Researcher: The target is a DUF3791 domain-containing protein from Erysipelothrix: MEWYMSVGSFPDREDLVATIFYQSKTIVEVSQENGFFEVCFYENDNKSYPLDEVLEMLDKAKKKLYRLRLDDK

The starting nanobody, numbered sequentially along its chain, is: QVQLQESGGGLVQPGGSLRLSCAASGSSSGNYPIGWYRQAPGKQREQVATIGDDGSIYYADSVKGRFTISRDNAKNTVYLQMNSLKPEDTAVYYCNAMKPDDDDYYQMSWGQGTQVTVSS

Predicted structure:
């Protein structure tokens, strides 16, 4: 599995965080603070990834976080 | 829901070794991806090592050759063997686990953290 995504509660956050992985390496965390989606990039070794694959995963993460907030109501 | 318990942290001199444990409970499905992360005060959390459900392993460059992640499925426990410790390794170490939830993502759970201090 090349790309995958997890969602969970983080010890330092109040809202759910989506994490995007490539082959077990953490690439980005997507979070929502004060009503805004934010990304936090983990350190990388100057590796690059196909743009459309990254955009797809970021879009997936954002949509999933939104749906999970609605379902918690 | 997976519950995680870290142990094995402590105070150690530079060049020393520690072995961290991450014990999982709450599900008998014993082959989740499990990772170790660390965060020093005032710094961004960083990934240290992850062992995937297919046995793939990631190490951060800063720990390659010094740290080894391993899994004992019979005990539902993942270990991080840390050798040749440096003051820069001082941090709270957290484990996390990723349990499959449905077809499109994993549910991530974190442990509470264990302090590692490397100081002379």
């Amino acid at each position: 599995m090349e790309w995958y995504m997890s969602v969970g509660s983080f010890p330092d956050r109040e809202d759910l965080v989506a994490t995007i992985f490539y082959q077990s390496k953490t690439i980005v965390e997507v979070s929502q603070e004060n009503g805004f989606f934010e990304v936090c990039f983990y350190e990388n070794d100057n590796k690059s990834y196909p743009l459309d694959e990254v955009l797809e995963m970021l879009d997936k993460a954002k949509k999933k976080l939104y749906r999970l907030r609605l379902d918690d109501k | 829901q997976v519950q995680l318990q870290e142990s094995g942290g402590g105070l150690v001199q530079p060049g020393g070794s520690l072995r961290l444990s991450c014990a999982a409970s709450g599900s008998s499905s014993g082959n989740y991806p499990i990772g170790w992360y660390r965060q020093a005060p005032g710094k961004q959390r960083e990934q240290v090592a992850t062992i995937g459900d297919d046995g793939s392993i990631y190490y951060a460059d800063s720990v390659k050759g010094r740290f080894t992640i391993s899994r004992d499925n019979a005990k539902n426990t993942v270990y991080l063997q840390m050798n040749s410790l440096k003051p820069e390794d001082t941090a709270v170490y957290y484990c996390n686990a990723m349990k499959p939830d449905d077809d499109d993502y994993y549910q991530m759970s974190w442990g509470q953290g264990t302090q590692v201090t490397v100081s002379s």

Modeller: All structures and changes in binding here are computed predictions, not measurements.

Researcher: The first trial makes Y105L and M108I in the binder's CDR3. What happens?

Modeller: Predicted affinity is lower. Y105 lies against the target's M5, V7 and K64, and leucine loses V7. Isoleucine at 108 keeps the backbone hydrogen bond to V7 but trades the target's F10 and F21 for G8. Shorter reach may matter at either position.

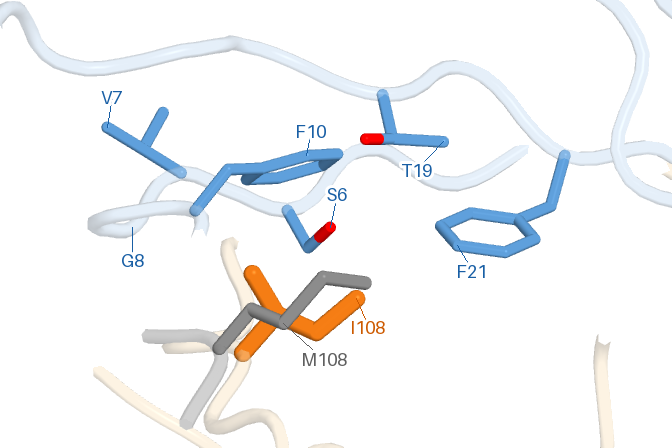
M108I near the target's S6, F10 and F21, with the old side chain gray, the new one orange and target residues blue. Each close-up shows one of several predicted models, with close polar atoms joined by dashes; the discussion ignores those that don't recur across predictions.

Researcher: What about Y105D with Y106T?

Modeller: Predicted affinity decreases, and no reliable pose emerges. Y106 normally rests on the target's Y4 and S6 while its backbone pairs with M5 and V7. Replacing both rings with small polar groups plausibly removes too much packing.

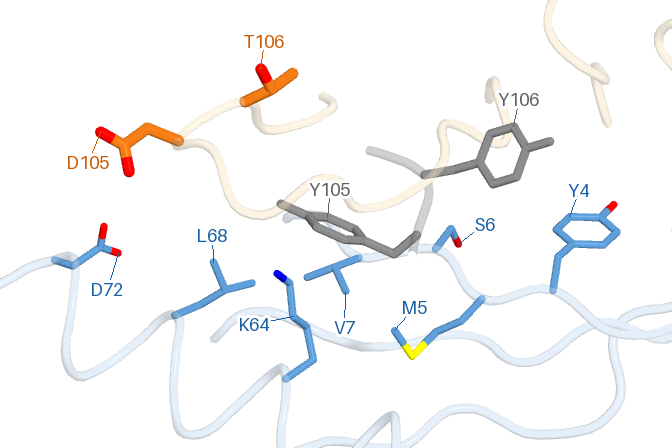
Y105D and Y106T laid onto the parent's pose, near the target's Y4, M5, V7 and K64.

Researcher: And Y106L alone?

Modeller: Predicted affinity is about the same. Leucine preserves the packing and backbone pairing, and the binder's Q107 gains a hydrogen bond to the target's V7 backbone. A ring seems dispensable here, but the parent sequence stays.

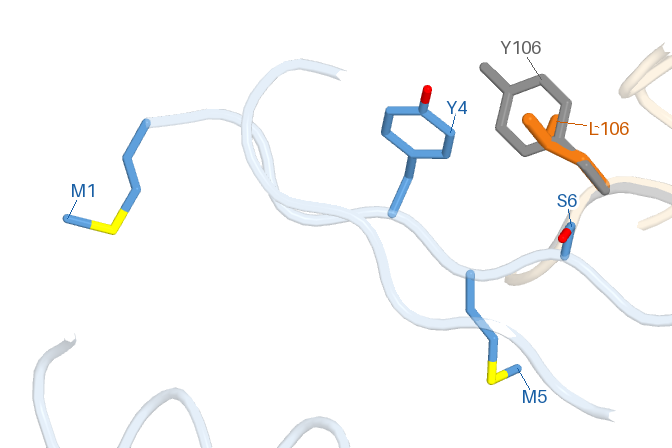
Y106L beside the target's Y4, M5 and S6.

Researcher: How does S56I in CDR2 fare with Y105K?

Modeller: Predicted affinity is far lower, with no dependable pose. Isoleucine cannot make serine's hydrogen bond to the target's S24, and lysine would bring positive charge near the target's K64. Either could contribute.

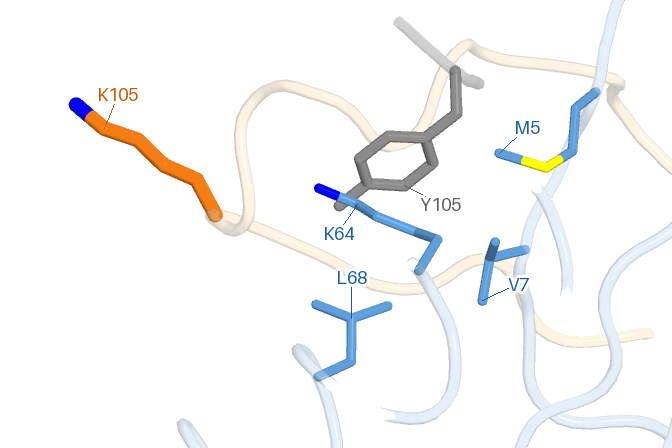
Y105K laid onto the parent's pose, near the target's M5, V7 and K64.

Researcher: What does P33I do in CDR1?

Modeller: Predicted affinity increases. Proline has no consistent contact with the target, whereas isoleucine reaches its Y4. Hydrophobic packing against that ring is a likely reason, and P33I joins the parent sequence.

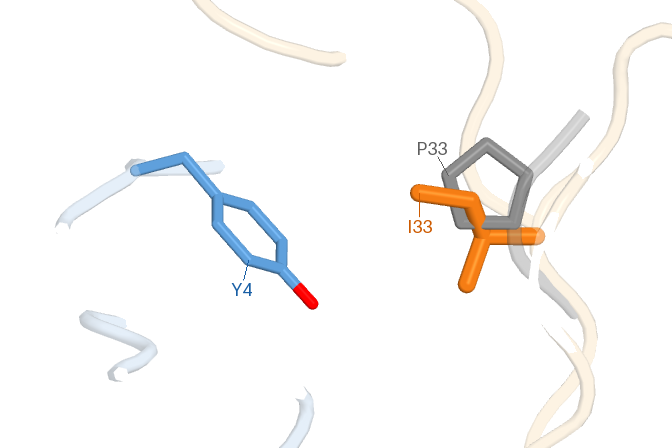
P33I next to the target's Y4.

Researcher: Suppose the next trial combines Y106L and M108L.

Modeller: The pair is expected to hurt. L106 only grazes the target's V7, L108 has no stable contact, and both lose their backbone pairing. The binder's salt bridge to the target's K64 also shifts from D103 to D104. Since Y106L was tolerated earlier, suspicion falls on M108L or the combination.

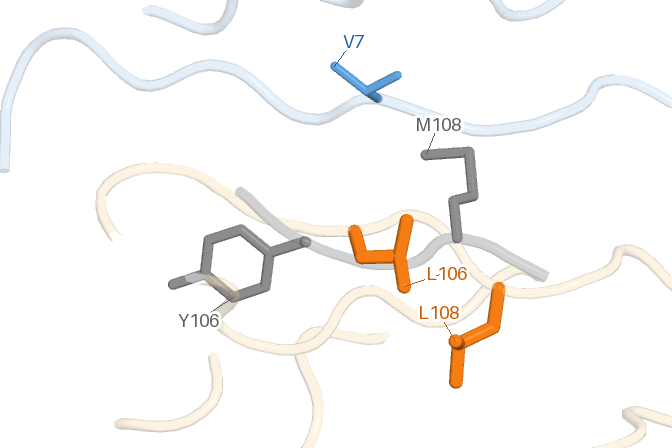
M108L and Y106L near the target's V7, with the old binder laid onto the new pose.

Researcher: And G52N in CDR2 together with Y105W?

Modeller: Predicted affinity is higher, and both mutations carry forward. Asparagine adds a hydrogen bond to the target's S24, where glycine made no lasting contact. Tryptophan keeps M5, V7 and K64 and extends to S6, A18, K60 and A61, its larger ring spanning the target's strands and helix. Both gains look useful, but this trial cannot separate them.

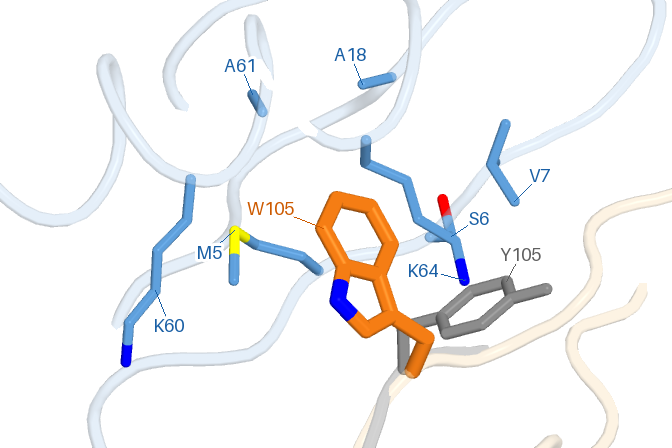
Y105W among the target's M5, V7, A18, K60, A61 and K64.

Researcher: What comes of M108Q?

Modeller: Predicted affinity decreases. Glutamine forms hydrogen bonds to the target's S6 and T19 and keeps the backbone pairing, but loses F21. Framework packing on the target's K25 and T26 also slips. Polar bonds apparently do not repay the loss of methionine's nonpolar fit beside the aromatic rings.

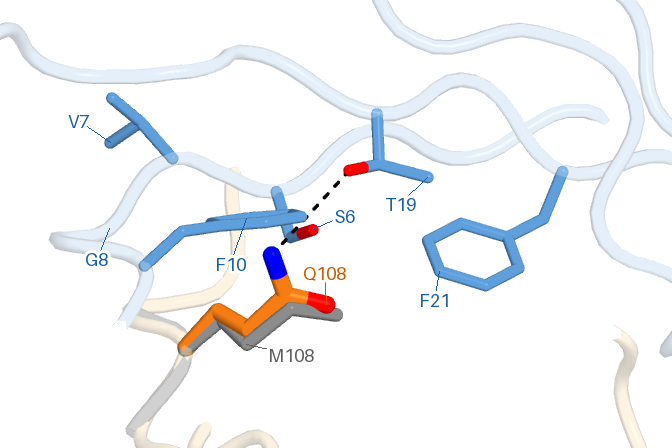
M108Q near the target's S6, F10, T19 and F21.

Researcher: How about D104N and Y106N, both in CDR3?

Modeller: These are expected to hurt badly. D104 only brushes the target's M5, and N104 makes no regular contact. N106 retains the backbone pairing but leaves Y4 and S6, while W105 loses the target's A18 and A61. That suggests backbone bonds alone are insufficient, though removing the charge at 104 may also matter.

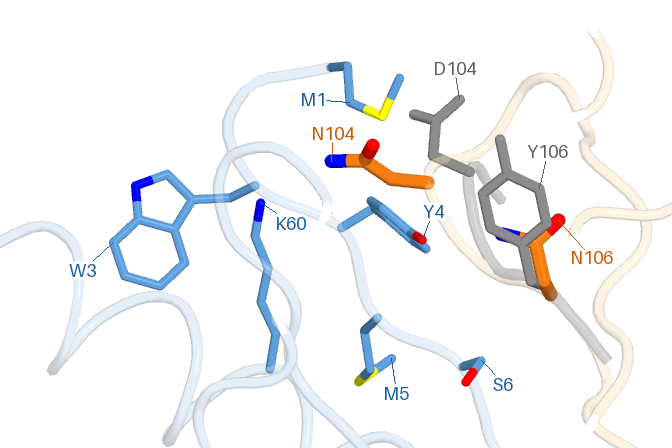
Y106N and D104N near the target's Y4, M5, S6 and K60.

Researcher: What if CDR2 takes N52E and Y58E?

Modeller: Predicted affinity is much lower. Position 52 loses its hydrogen bond to the target's S24. E58 picks one up there, but gives up tyrosine's packing on K25. The framework's Y37 also loses the target's T26 and Y42. A new salt bridge from the binder's D101 to K64 evidently does not compensate.

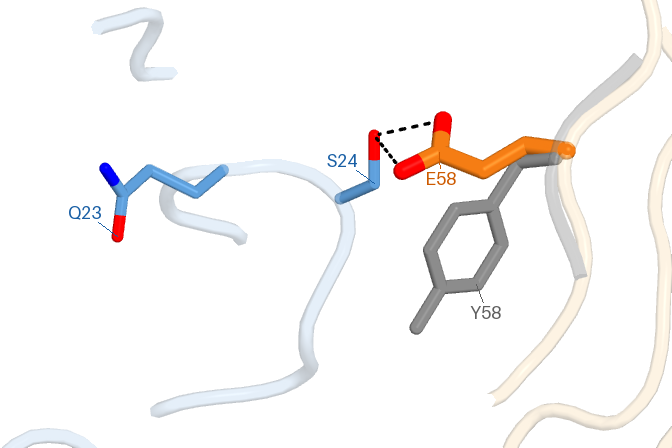
Y58E near the target's Q23 and S24, with the old binder laid onto the new pose.

Researcher: And I33L with W105Y?

Modeller: Predicted affinity is lower. Leucine packs against the target's Y4, which isoleucine only skims in this parent sequence. Tyrosine, however, falls back to M5, V7 and K64. The smaller ring is the likelier cause, although neither mutation is isolated.

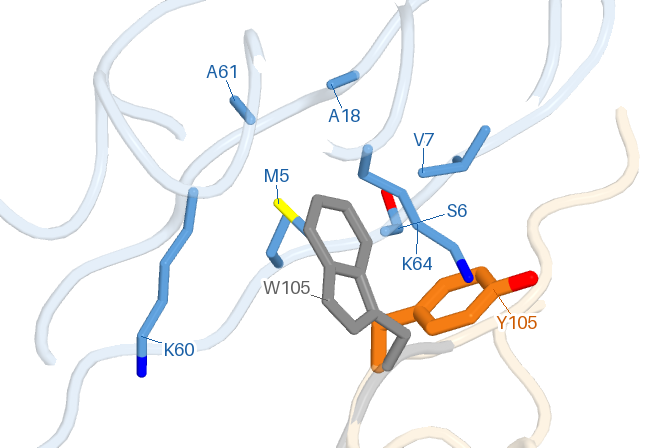
W105Y among the target's M5, V7, A18, A61 and K64.

Researcher: What does N52T give alongside D103W in CDR3?

Modeller: They are expected to hurt. Threonine is shorter than asparagine and hardly reaches the target's S24, losing the hydrogen bond. Position 103 has no persistent contact as either residue, so tryptophan adds a large nonpolar group with no apparent partner.

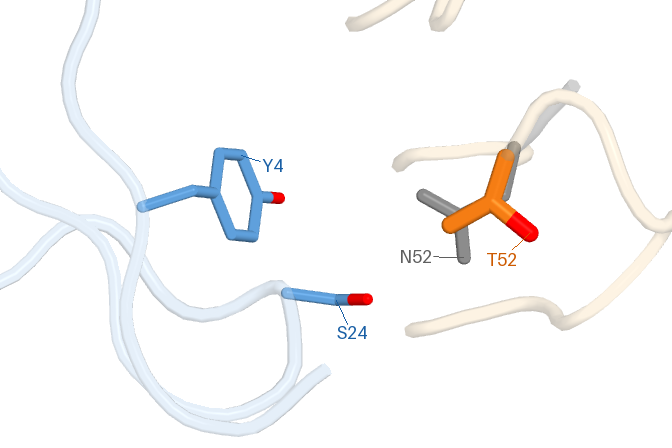
N52T with the target's Y4 and S24.

Researcher: How does a trial of Y58L and Y106V turn out?

Modeller: Predicted affinity decreases sharply. Leucine still meets the target's K25, and valine keeps S6 and the backbone pairing but misses Y4. Valine may be too short, given that leucine at 106 could reach that ring. The contacts do not fully explain so large a drop.

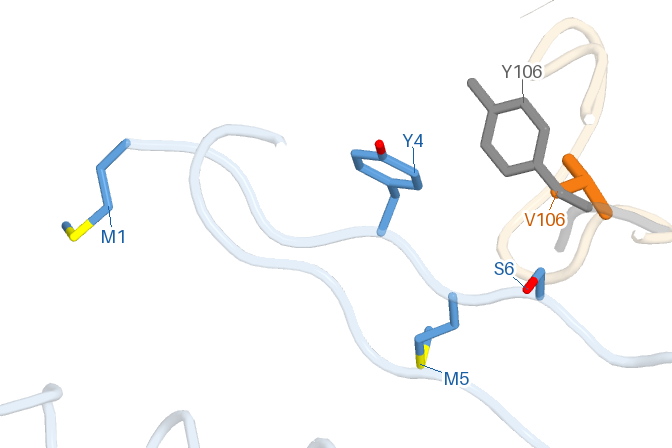
Y106V beside the target's Y4, M5 and S6.

Researcher: And T50P in CDR2, paired with W105Y?

Modeller: Predicted affinity is far lower. Position 50 has only a marginal contact with the target's S24 either way, but proline might distort the binder's strand. Tyrosine at 105 holds just M5 and K64. Elsewhere the binder's M108 loses the target's F10 and Y37 loses its packing on T26, so the damage may extend beyond the mutated sites.

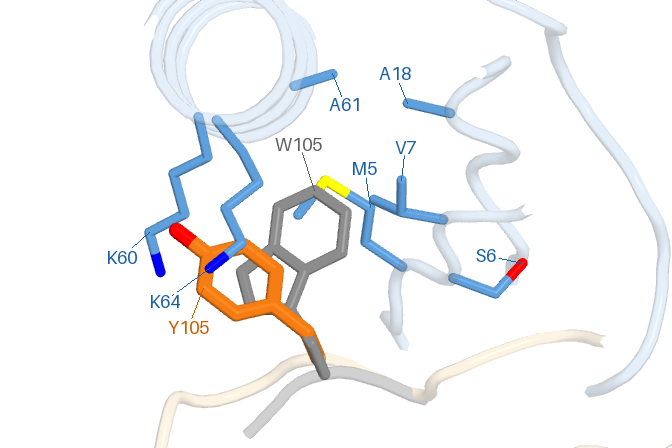
W105Y near the target's M5, V7, A18 and K64.

Researcher: What about Y106F?

Modeller: Predicted affinity is essentially unchanged. Phenylalanine makes the same contacts with the target's Y4 and S6 and the same backbone bonds, so the hydroxyl appears unnecessary. The parent sequence keeps tyrosine.

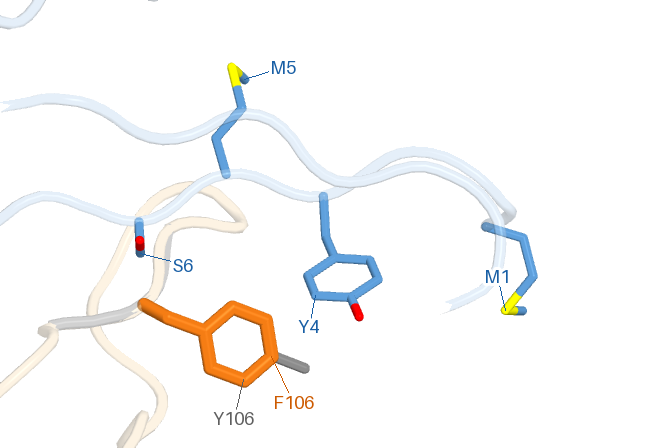
Y106F against the target's Y4, M5 and S6.

Researcher: And Y106F together with M98L, also in CDR3?

Modeller: Predicted affinity increases, and both are kept. Leucine touches the target's Y4, S6 and F21 just as methionine does, F106 keeps its contacts, and M108 gains the target's T19. Because Y106F alone is neutral, the benefit probably comes from M98L or its pairing with F106. The less flexible leucine may fit more snugly, though the contacts do not settle that.

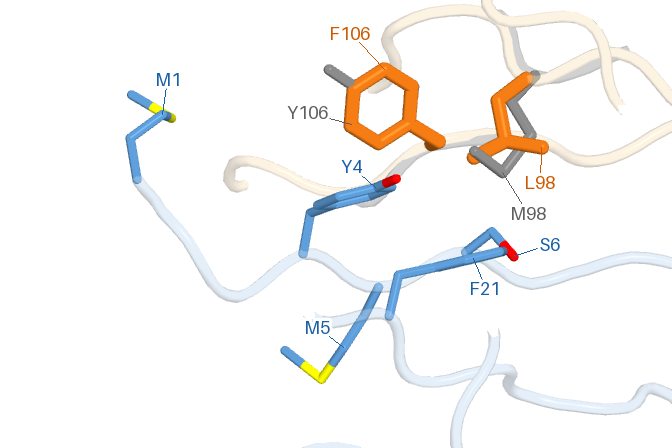
Y106F and M98L near the target's Y4, S6 and F21.

Researcher: Which design comes out best overall?

Modeller: The one carrying P33I, G52N, M98L, Y105W and Y106F. Its predicted affinity is far higher than the starting nanobody's, with moderate confidence in the modelled interface. Its sequence is: QVQLQESGGGLVQPGGSLRLSCAASGSSSGNYIIGWYRQAPGKQREQVATINDDGSIYYADSVKGRFTISRDNAKNTVYLQMNSLKPEDTAVYYCNALKPDDDDWFQMSWGQGTQVTVSS

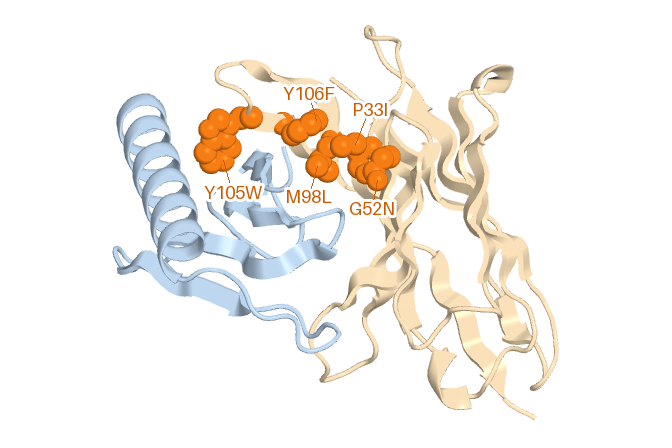
The final complex, with the target pale blue, the binder pale orange and side chains that differ from the start as orange spheres.

Researcher: So what does this target want from a binder?

Modeller: The predictions favor a CDR3 that pairs its backbone with the target's M5 and V7 and covers the nearby surface with nonpolar side chains. That means tryptophan at 105, reaching toward the helix, and a ring or leucine at 106, long enough to meet Y4. Methionine at 108 suits the target's F10 and F21, with leucine at 98 and isoleucine at 33 on the Y4 side.

In CDR2, they favor asparagine at 52 to hydrogen-bond with the target's S24, and tyrosine at 58 against K25. The framework also carries the modelled interface, though no trial varies those contacts: Y37 and Q47 bond to the target's T26, Q44 to F41, R45 forms salt bridges with D12 and E29, and W110 covers F10 and P11.

The predictions argue against smaller or charged residues at 105, short or small polar ones at 106, replacing M108, and glutamates or proline at the CDR2 positions tried, though most of that evidence comes from paired mutations.